# Recognition of an OmpR family regulator by an antibody Fv

The target is a DNA-binding response regulator of the OmpR family from Mucilaginibacter. All structures and outcomes here come from computational prediction, and real binding may differ.

Target sequence: MKKVLIIEDDADTAQCINYLINDLGFKYERSDSILSTIDIIKSNPDIIILDYYLPNGHGSQLCLELKSNLLTKEIPVILMSTHPNLGDISKDCGADAYLEKPFDLNTLIQMVTKFTIPPLLIIAH

Starting design: VH: EVQLVESGGGLVQPGGSLRLSCAASGFSISDYQIHWVRQAPGKGLEWVASIDADDGGAYYADSVKGRFTISADTSKNTAYLQMNSLRAEDTAVYYCARGIDDGYRPSSLYLYWGQGTLVTVSS VL: DIQMTQSPSSLSASVGDRVTITCRASQSILDSLAWYQQKPGKAPKLLIYSASTLQSGVPSRFSGSRSGTDFTLTISSLQPEDFATYYCQQDSRAPWTFGQGTKVEIK

Here is the predicted structure of the unmutated complex.
């Protein structure tokens, strides 16, 4: 079963995403702060949903570190924030996609499904 | 008006304990991360600890981990730094600080600082 | 941990001089760098954040820039009130580390 790691310090936002991820059949894991690359390797997520503003730093810094490590660079990262320059930040840190807060939950579903489902499992309707 | 006021500094012997207070006004500490930053005499600035006052999440510099405890009492709008097993190298002015008012985040961009309180650890 | 190496440790300058202070991060921190001014007996004052954004109320003679992991604080025309110690600080990742400081003294 594929796993989504959510790094988000706001419990209400994280719970909202949790319900969505579980309804899609994914395994859910949450951190309220930035994890080390070693912890992310141990977690072995299929995708990371990553907030920019976190208690112990910026999510973009973690994204940059993950994309610079051979063991983690292939893990898809969706960066989310209210930051007005989120698009530029996402490009600079190598995130695979970004979502400006507040975001449409259907948009998040589409992004997660696109990155975590093999191409031959994508439902074409 | 945003204000932070430190208190509780003083002279203490090595191995002793001291508790610092950071009384906040003009904002609710439950909405922000509160930080302690210290400066040894004639030296630079060193981050010590941070707390998310709403849920008590705490972060420490390696130099103080296991000896210092940061806490908050939201009903008194006050953060605390409990310092145990004090050493001579802990001698410093201790500042509490709050980040910029960007409206949605924890922040270590210290816009508001208290006046500082001196801690001297000496025999 | 991200180390911030600041240079020079001190400099002497005259009023009206252009002053440049540099800070180097031990790894990429993107734009997550702030500059503080501190006068003796006072708490630090935030001057610049996000590498180049001037804090409200800070004179326009102060500017910040980034090239890779190298960050520069520039004072275009030094004023008497600018004689102070300056610190850079990264806010990219805990532990929140500062440069060693640069003391700007009157020549």
């Amino acid at each position: 079963m594929k796993k989504v790691l959510i790094i988000e310090d706001d419990a209400d936002t994280a719970q909202c995403i949790n319900y969505l991820i579980n309804d899609l059949g994914f395994k859910y894991e949450r951190s309220d702060s930035i994890l080390s690359t070693i912890d992310i390797i141990k977690s072995n997520p299929d995708i990371i949903i990553l907030d920019y503003y976190l208690p112990n730093g910026h999510g973009s810094q973690l994204c940059l570190e993950l994309k610079s490590n051979l063991l983690t660079k292939e893990i898809p990262v969706i960066l989310m924030s209210t930051h007005p320059n989120l698009g530029d930040i996402s490009k600079d840190c190598g995130a695979d996609a970004y979502l400006e807060k507040p975001f449409d939950l259907n948009t998040l579903i589409q992004m997660v499904t696109k990155f975590t489902i093999p191409p031959l499992l994508i439902i074409a309707h | 008006e945003v204000q932070l006021v430190e208190s509780g500094g003083g002279l203490v012997q090595p191995g002793g304990s001291l508790r610092l207070s950071c009384a906040a006004s003009g904002f609710s500490i439950s909405d922000y991360q509160i930080h302690w930053v210290r400066q040894a005499p004639g030296k630079g600035l060193e981050w010590v600890a941070s707390i998310d006052a709403d849920d008590g999440g705490a972060y420490y510099a390696d130099s103080v981990k296991g000896r210092f405890t940061i806490s908050a009492d939201t009903s008194k709008n006050t953060a605390y730094l409990q310092m145990n097993s004090l050493r001579a190298e802990d001698t410093a002015v201790y500042y509490c600080a709050r980040g910029i008012d960007d409206g949605y985040r924890p922040s270590s961009l210290y816009l508001y600082w208290g006046q500082g309180t001196l801690v001297t650890v000496s025999s | 941990d991200i180390q911030m190496t600041q240079s020079p440790s001190s400099l002497s300058a005259s009023v009206g001089d252009r002053v440049t202070i540099t800070c180097r991060a031990s790894q990429s921190i993107l734009d997550s760098l702030a500059w503080y001014q501190q006068k003796p007996g006072k708490a630090p004052k935030l001057l610049i954040y996000s590498a180049s954004t001037l804090q409200s109320g800070v004179p326009s003679r102060f500017s910040g820039s980034r090239s890779g992991t190298d960050f520069t604080l520039t004072i275009s025309s030094l004023q008497p009130e600018d004689f102070a110690t300056y610190y850079c600080q990264q806010d990219s990742r805990a532990p929140w580390t500062f440069g060693q400081g640069t003391k700007v003294e009157i020549k």

Numbering runs sequentially along each chain. Binder residues are marked VH or VL, and unmarked residues belong to the target.

The starting Fv sits over the target loop from Y53 to H58 and the helix that follows. VH meets the start of the loop: VH R105 rests on Y53, VH P106 on L54 and P55, and VH Y59 on P55 and N56, while VH Q33 hydrogen-bonds to the P55 backbone. In CDR-L3, VL A94 and VL S92 pair backbone to backbone with N56 and H58, and VL W96 covers N56 and G57. Along the helix, VL S28 hydrogen-bonds to Q61, VL Q27 and VL R93 engage E65, and VL L30 lies against L64 and nearby D92.

1. The first candidate carries VH R105K in CDR-H3, where arginine both leans on Y53 and hydrogen-bonds to it. For binding to the target, the swap is predicted to be inconsequential. Lysine finds no lasting contact, and VL R93 loses its hold on Q61 and the L35 backbone. These interactions appear to contribute little, and the starting design remains the running best.

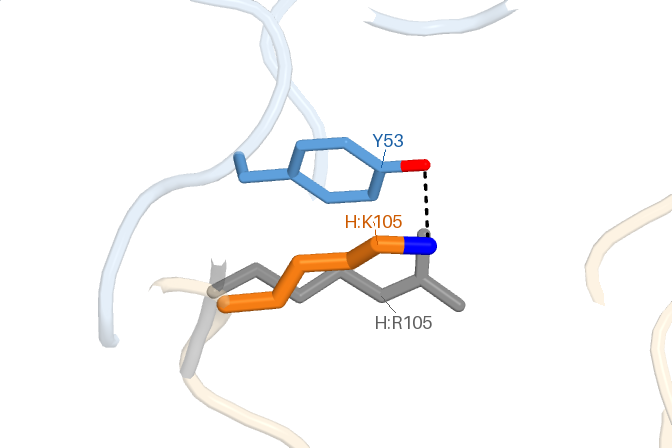
VH R105K beside Y53, with the old side chain in gray, the new one in orange and target residues in blue. In every panel, a dashed line is a polar contact in that particular model; the text follows the consensus of the predictions, so the two can differ.

2. VL S92A removes a hydroxyl from the CDR-L3 residue that pairs with the H58 backbone and rests against Q61. The computed outcome, compared with the running best, is a gain. Alanine keeps both contacts, although VL R93 slips off I34. No new interaction explains the improvement, but a methyl may suit this spot better than a hydroxyl with no target partner. The candidate becomes the running best.

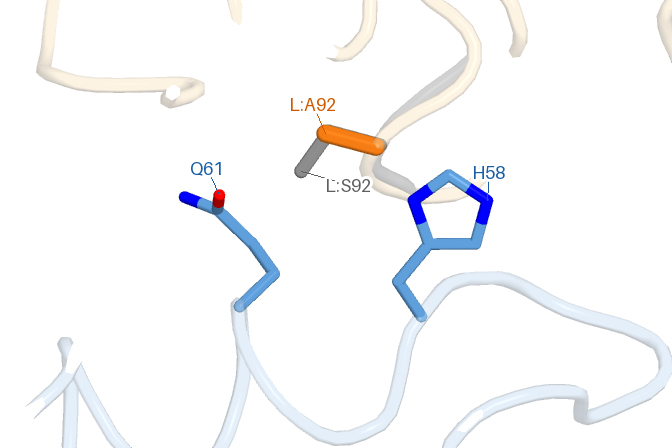
VL S92A with target residues H58 and Q61.

3. VL R93Y replaces an arginine that lies against E65, forms a salt bridge with it and hydrogen-bonds to the L35 backbone. Given this swap, the candidate is expected to fall short of the running best. Tyrosine packs against I34, Q61 and E65 and hydrogen-bonds to E65 and the L62 backbone, while VH Y104 replaces VH R105 on Y53. These neutral contacts apparently cannot make up for the lost charge pair.

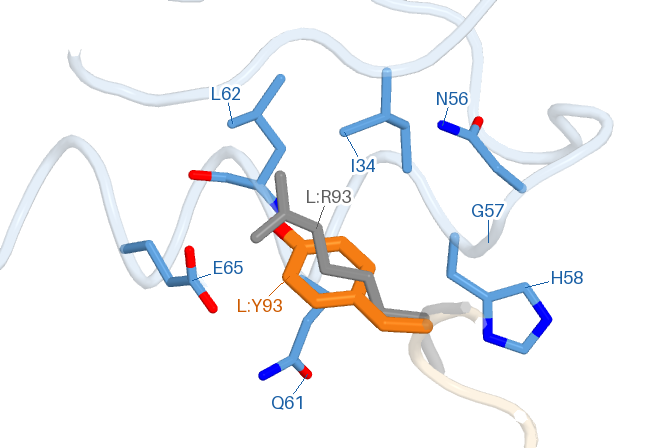
VL R93Y among I34, Q61, L62 and E65.

4. VL R93G removes the same arginine side chain, and VL A94Y enlarges the residue that rests on N56 and pairs with its backbone. The modelled complex suggests that the two swaps loosen binding. Tyrosine preserves the N56 contacts, but glycine only grazes N56 and G57, and VL Q27 also releases E65. New contacts, including a salt bridge from VL R66 to target D92, do not compensate. Leaving E65 unpaired is a plausible cause, though neither swap is tested alone.

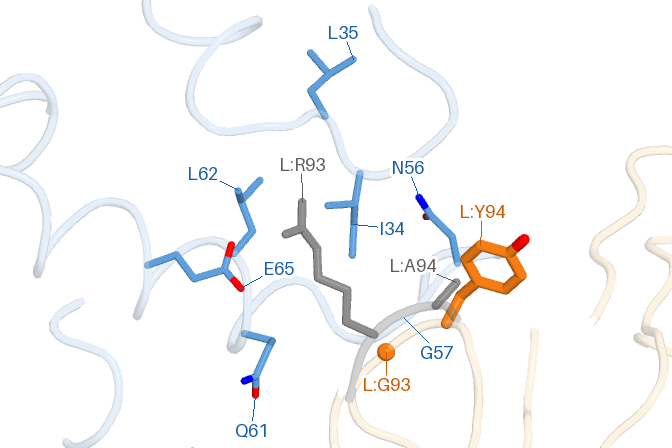
VL R93G and VL A94Y near N56, G57, Q61 and E65.

5. VH Y59L changes the CDR-H2 ring that covers P55 and N56, and VL D91H changes an aspartate at the fringe of H58. Together they likely disfavor complex formation. Leucine retains N56 but loses P55, and histidine remains marginal to H58. Aromatic rings pack well against proline, so that loss may matter, but the removed charge could equally be responsible.

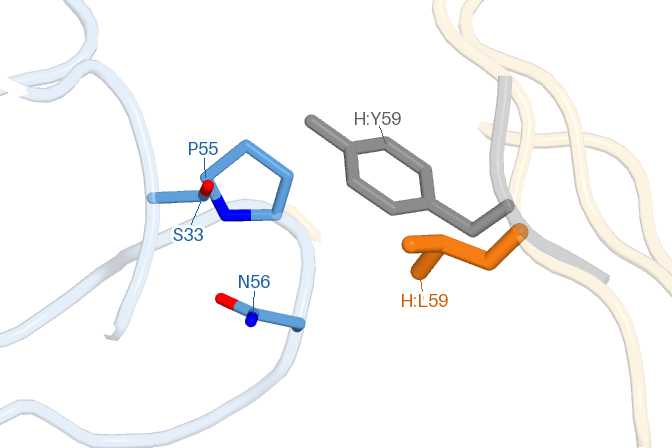
VH Y59L with target residues S33, P55 and N56.

6. VL A92N puts an amide in place of the methyl beside Q61, on the residue that pairs with the H58 backbone. Modelled with the target, this candidate is seemingly a much weaker binder. Asparagine keeps those contacts and adds a hydrogen bond to Q61. Around it, however, the interface shifts: VL Q27 loses E65, VL R93 loses L35, and VL L30 trades target D92 for S60. The larger side chain probably disturbs a close fit.

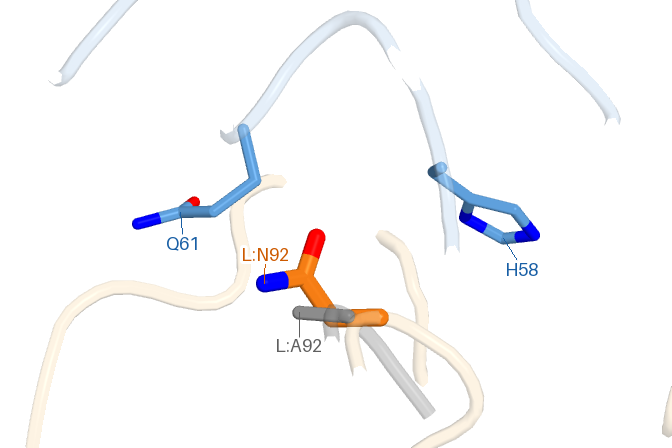
VL A92N next to H58 and Q61.

7. VL R93T substitutes a short, neutral side chain for the arginine that reaches E65 and the L35 backbone. The swap is predicted to harm binding. Threonine hydrogen-bonds to the N56 backbone instead, and VL Q27 again lets go of E65. Tyrosine, glycine and threonine all give up the salt bridge, which suggests that this position needs both reach and positive charge.

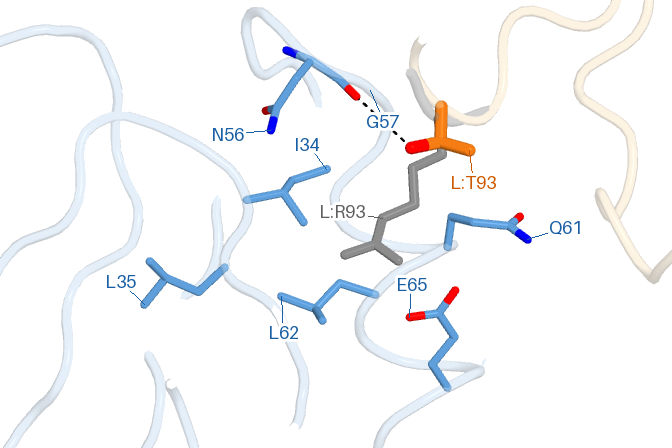
VL R93T near L35, N56, Q61 and E65.

8. VH R105K returns, now alongside VL A92, in a design where the arginine simply rests on Y53. The computed outcome against the running best is a wash. Lysine again has no stable partner on the target, supporting the inference that this contact is dispensable. The swap is not kept.

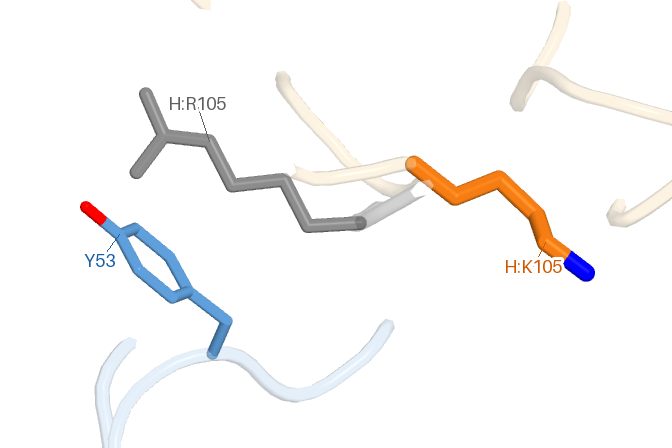
VH R105K and target residue Y53.

9. VH R105I places a branched hydrocarbon at the arginine's position against Y53, while VL I29H alters a CDR-L1 residue that only brushes Q61. The candidate is expected to bind less well than the running best. Both new side chains make minimal contact with the target, so the contacts offer little explanation. Since lysine loses Y53 without cost, a change in the shape of either loop is a possible cause.

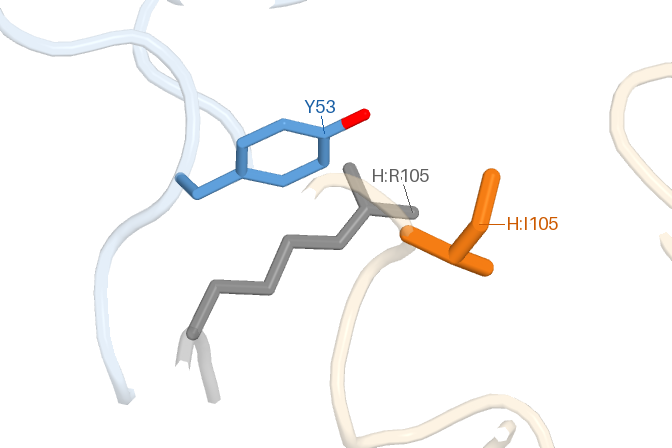
VH R105I beside Y53, with the old binder laid onto the new pose.

10. VL S32Y replaces a serine that hydrogen-bonds to H58, and VL A92H replaces the alanine set against Q61 and the H58 backbone. The modelling suggests that the pair loosens binding greatly. No reliable binding arrangement emerges, so new contacts cannot be assigned. Crowding at VL position 92 would agree with the asparagine result, but the two rings cannot be judged separately.

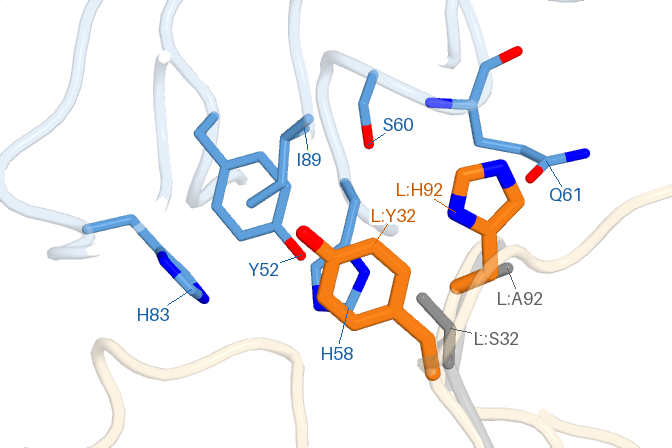
VL S32Y and VL A92H near Y52, H58, S60 and Q61, with the variant laid onto the earlier design's pose.

11. VH D52E lengthens an acid at the edge of P55, and VL D91L makes the aspartate near H58 hydrophobic. The combination likely disfavors complex formation strongly. Glutamate packs on P55 but approaches the like charge of D9, while leucine still hardly meets H58. CDR-H3 rearranges, gaining backbone hydrogen bonds to Y53 as VH P106 leaves P55. Repulsion may contribute, as may the missing aspartate.

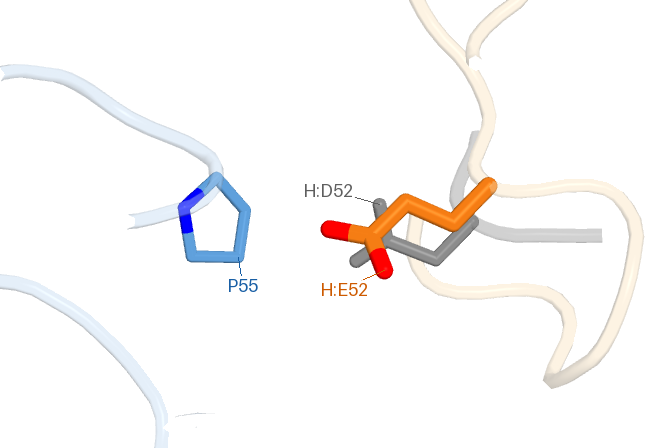
VH D52E beside P55.

12. VL D91N, made alone, neutralizes the aspartate that skims H58 while nearly preserving its shape. The modelled candidate is seemingly a far weaker binder. Asparagine is just as peripheral, but VH P106 shifts from P55 toward H58 and VH R105 leaves Y53. Direct contacts do not explain so large an effect. The carboxylate may help organize the binding loops, which would fit the losses in both paired candidates that remove it.

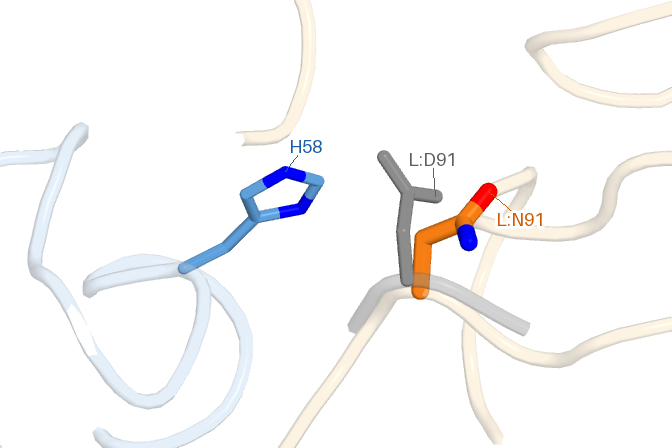
VL D91N beside H58.

13. VH P106S replaces the proline lying on L54 and P55, and VL S32F replaces the serine that hydrogen-bonds to H58. For binding to the target, the pair is predicted to be beneficial. The new serine keeps P55, and phenylalanine packs against Y52 and H58. VH Y104 takes over Y53 from VH R105 and hydrogen-bonds to the backbones of L54 and G57. Removing proline may let CDR-H3 settle against the target loop, though the credit cannot be divided. Both swaps enter the running best.

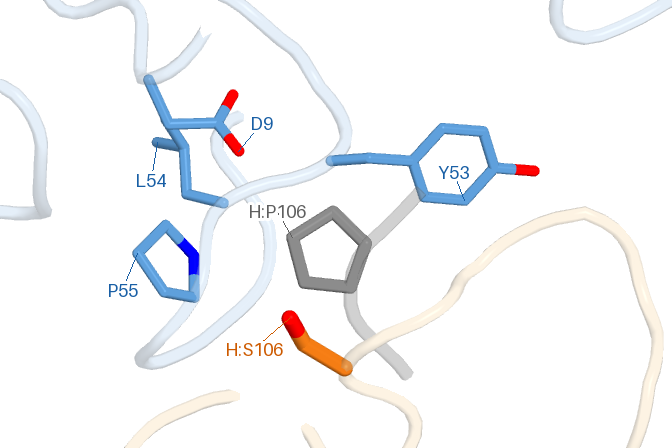
VH P106S near D9, Y53, L54 and P55.

14. VL F32D exchanges the ring against Y52 and H58 for a small acid. The computed outcome, relative to the running best, is a wash. Aspartate gives up Y52 but both touches H58 and hydrogen-bonds to it. VH Y104 loses its H58 contact and both hydrogen bonds to the target backbone. A polar interaction with the histidine can apparently offset these losses. Phenylalanine stays in the running best.

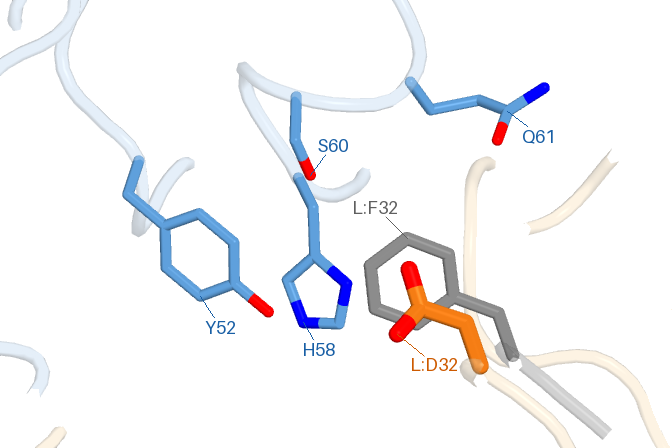
VL F32D among Y52, H58, S60 and Q61.

15. VH Y104R changes the tyrosine that spans Y53 and H58 and bonds to the L54 and G57 backbones, while VL W96T shrinks the cover over N56 and G57. Given these swaps, the candidate is expected to fall far short of the running best. Its placement on the target is too uncertain to describe. Removing two aromatic side chains from the same loop surface probably costs too much packing, though their shares are unknown.

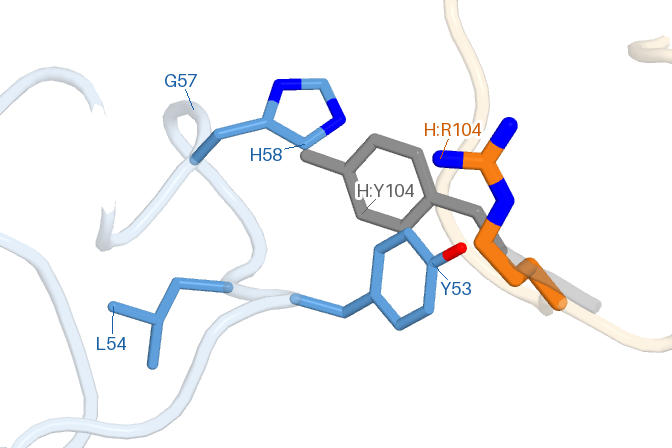
VH Y104R near Y53, L54, G57 and H58.

16. VH Y104T alone shortens the tyrosine that contacts Y53, L54, G57 and H58. The modelled complex suggests that the swap loosens binding. Threonine keeps only Y53. The VL F32D candidate loses the same contacts without penalty, so they may not be the whole explanation. The ring itself may fill space or support CDR-H3 in a way threonine cannot.

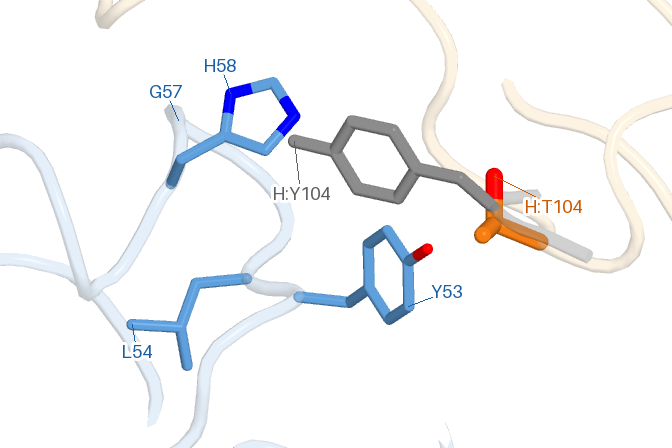
VH Y104T with target residues Y53, L54, G57 and H58.

The best design overall is candidate 13, which carries VL S92A, VL S32F and VH P106S. It is predicted to bind far better than the starting design, with a confidently modelled interface.

Final design: VH: EVQLVESGGGLVQPGGSLRLSCAASGFSISDYQIHWVRQAPGKGLEWVASIDADDGGAYYADSVKGRFTISADTSKNTAYLQMNSLRAEDTAVYYCARGIDDGYRSSSLYLYWGQGTLVTVSS VL: DIQMTQSPSSLSASVGDRVTITCRASQSILDFLAWYQQKPGKAPKLLIYSASTLQSGVPSRFSGSRSGTDFTLTISSLQPEDFATYYCQQDARAPWTFGQGTKVEIK

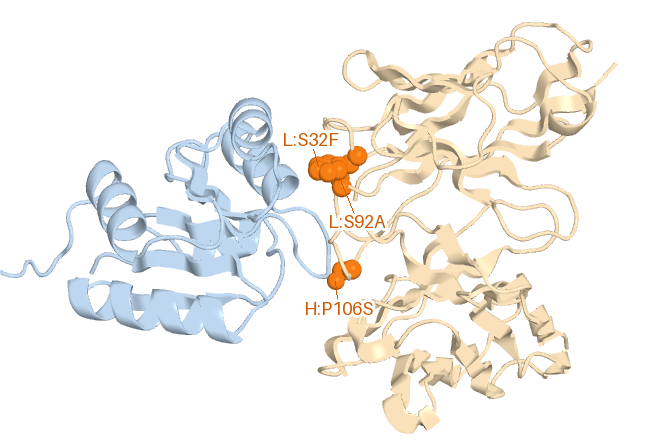
The final complex, with the target in pale blue, the binder in pale orange and side chains that differ from the start as orange spheres.

The predictions favor a binder that grips the loop from Y52 to H58 and anchors on E65 in the adjoining helix. CDR-L3 pairs with the loop backbone through VL A92 and VL A94. VL position 92 does best with a small nonpolar side chain, and VL position 93 with arginine directed at E65. VL D91 is worth keeping despite its slight contact. Tyrosine is favored at VH position 104, while the evidence for aromatic residues at VH 59 and VL 96 comes only from paired swaps.

There is more freedom at VH position 105, where lysine matches arginine, and at VL position 32, where phenylalanine and aspartate serve equally alongside VH S106. The predictions argue against bulk at VL 92, neutral replacements at VL 91 or VL 93 and, more tentatively, an acid reaching toward D9. On this target, an added hydrogen bond is unlikely to pay if it disturbs the fit or displaces the salt bridge to E65.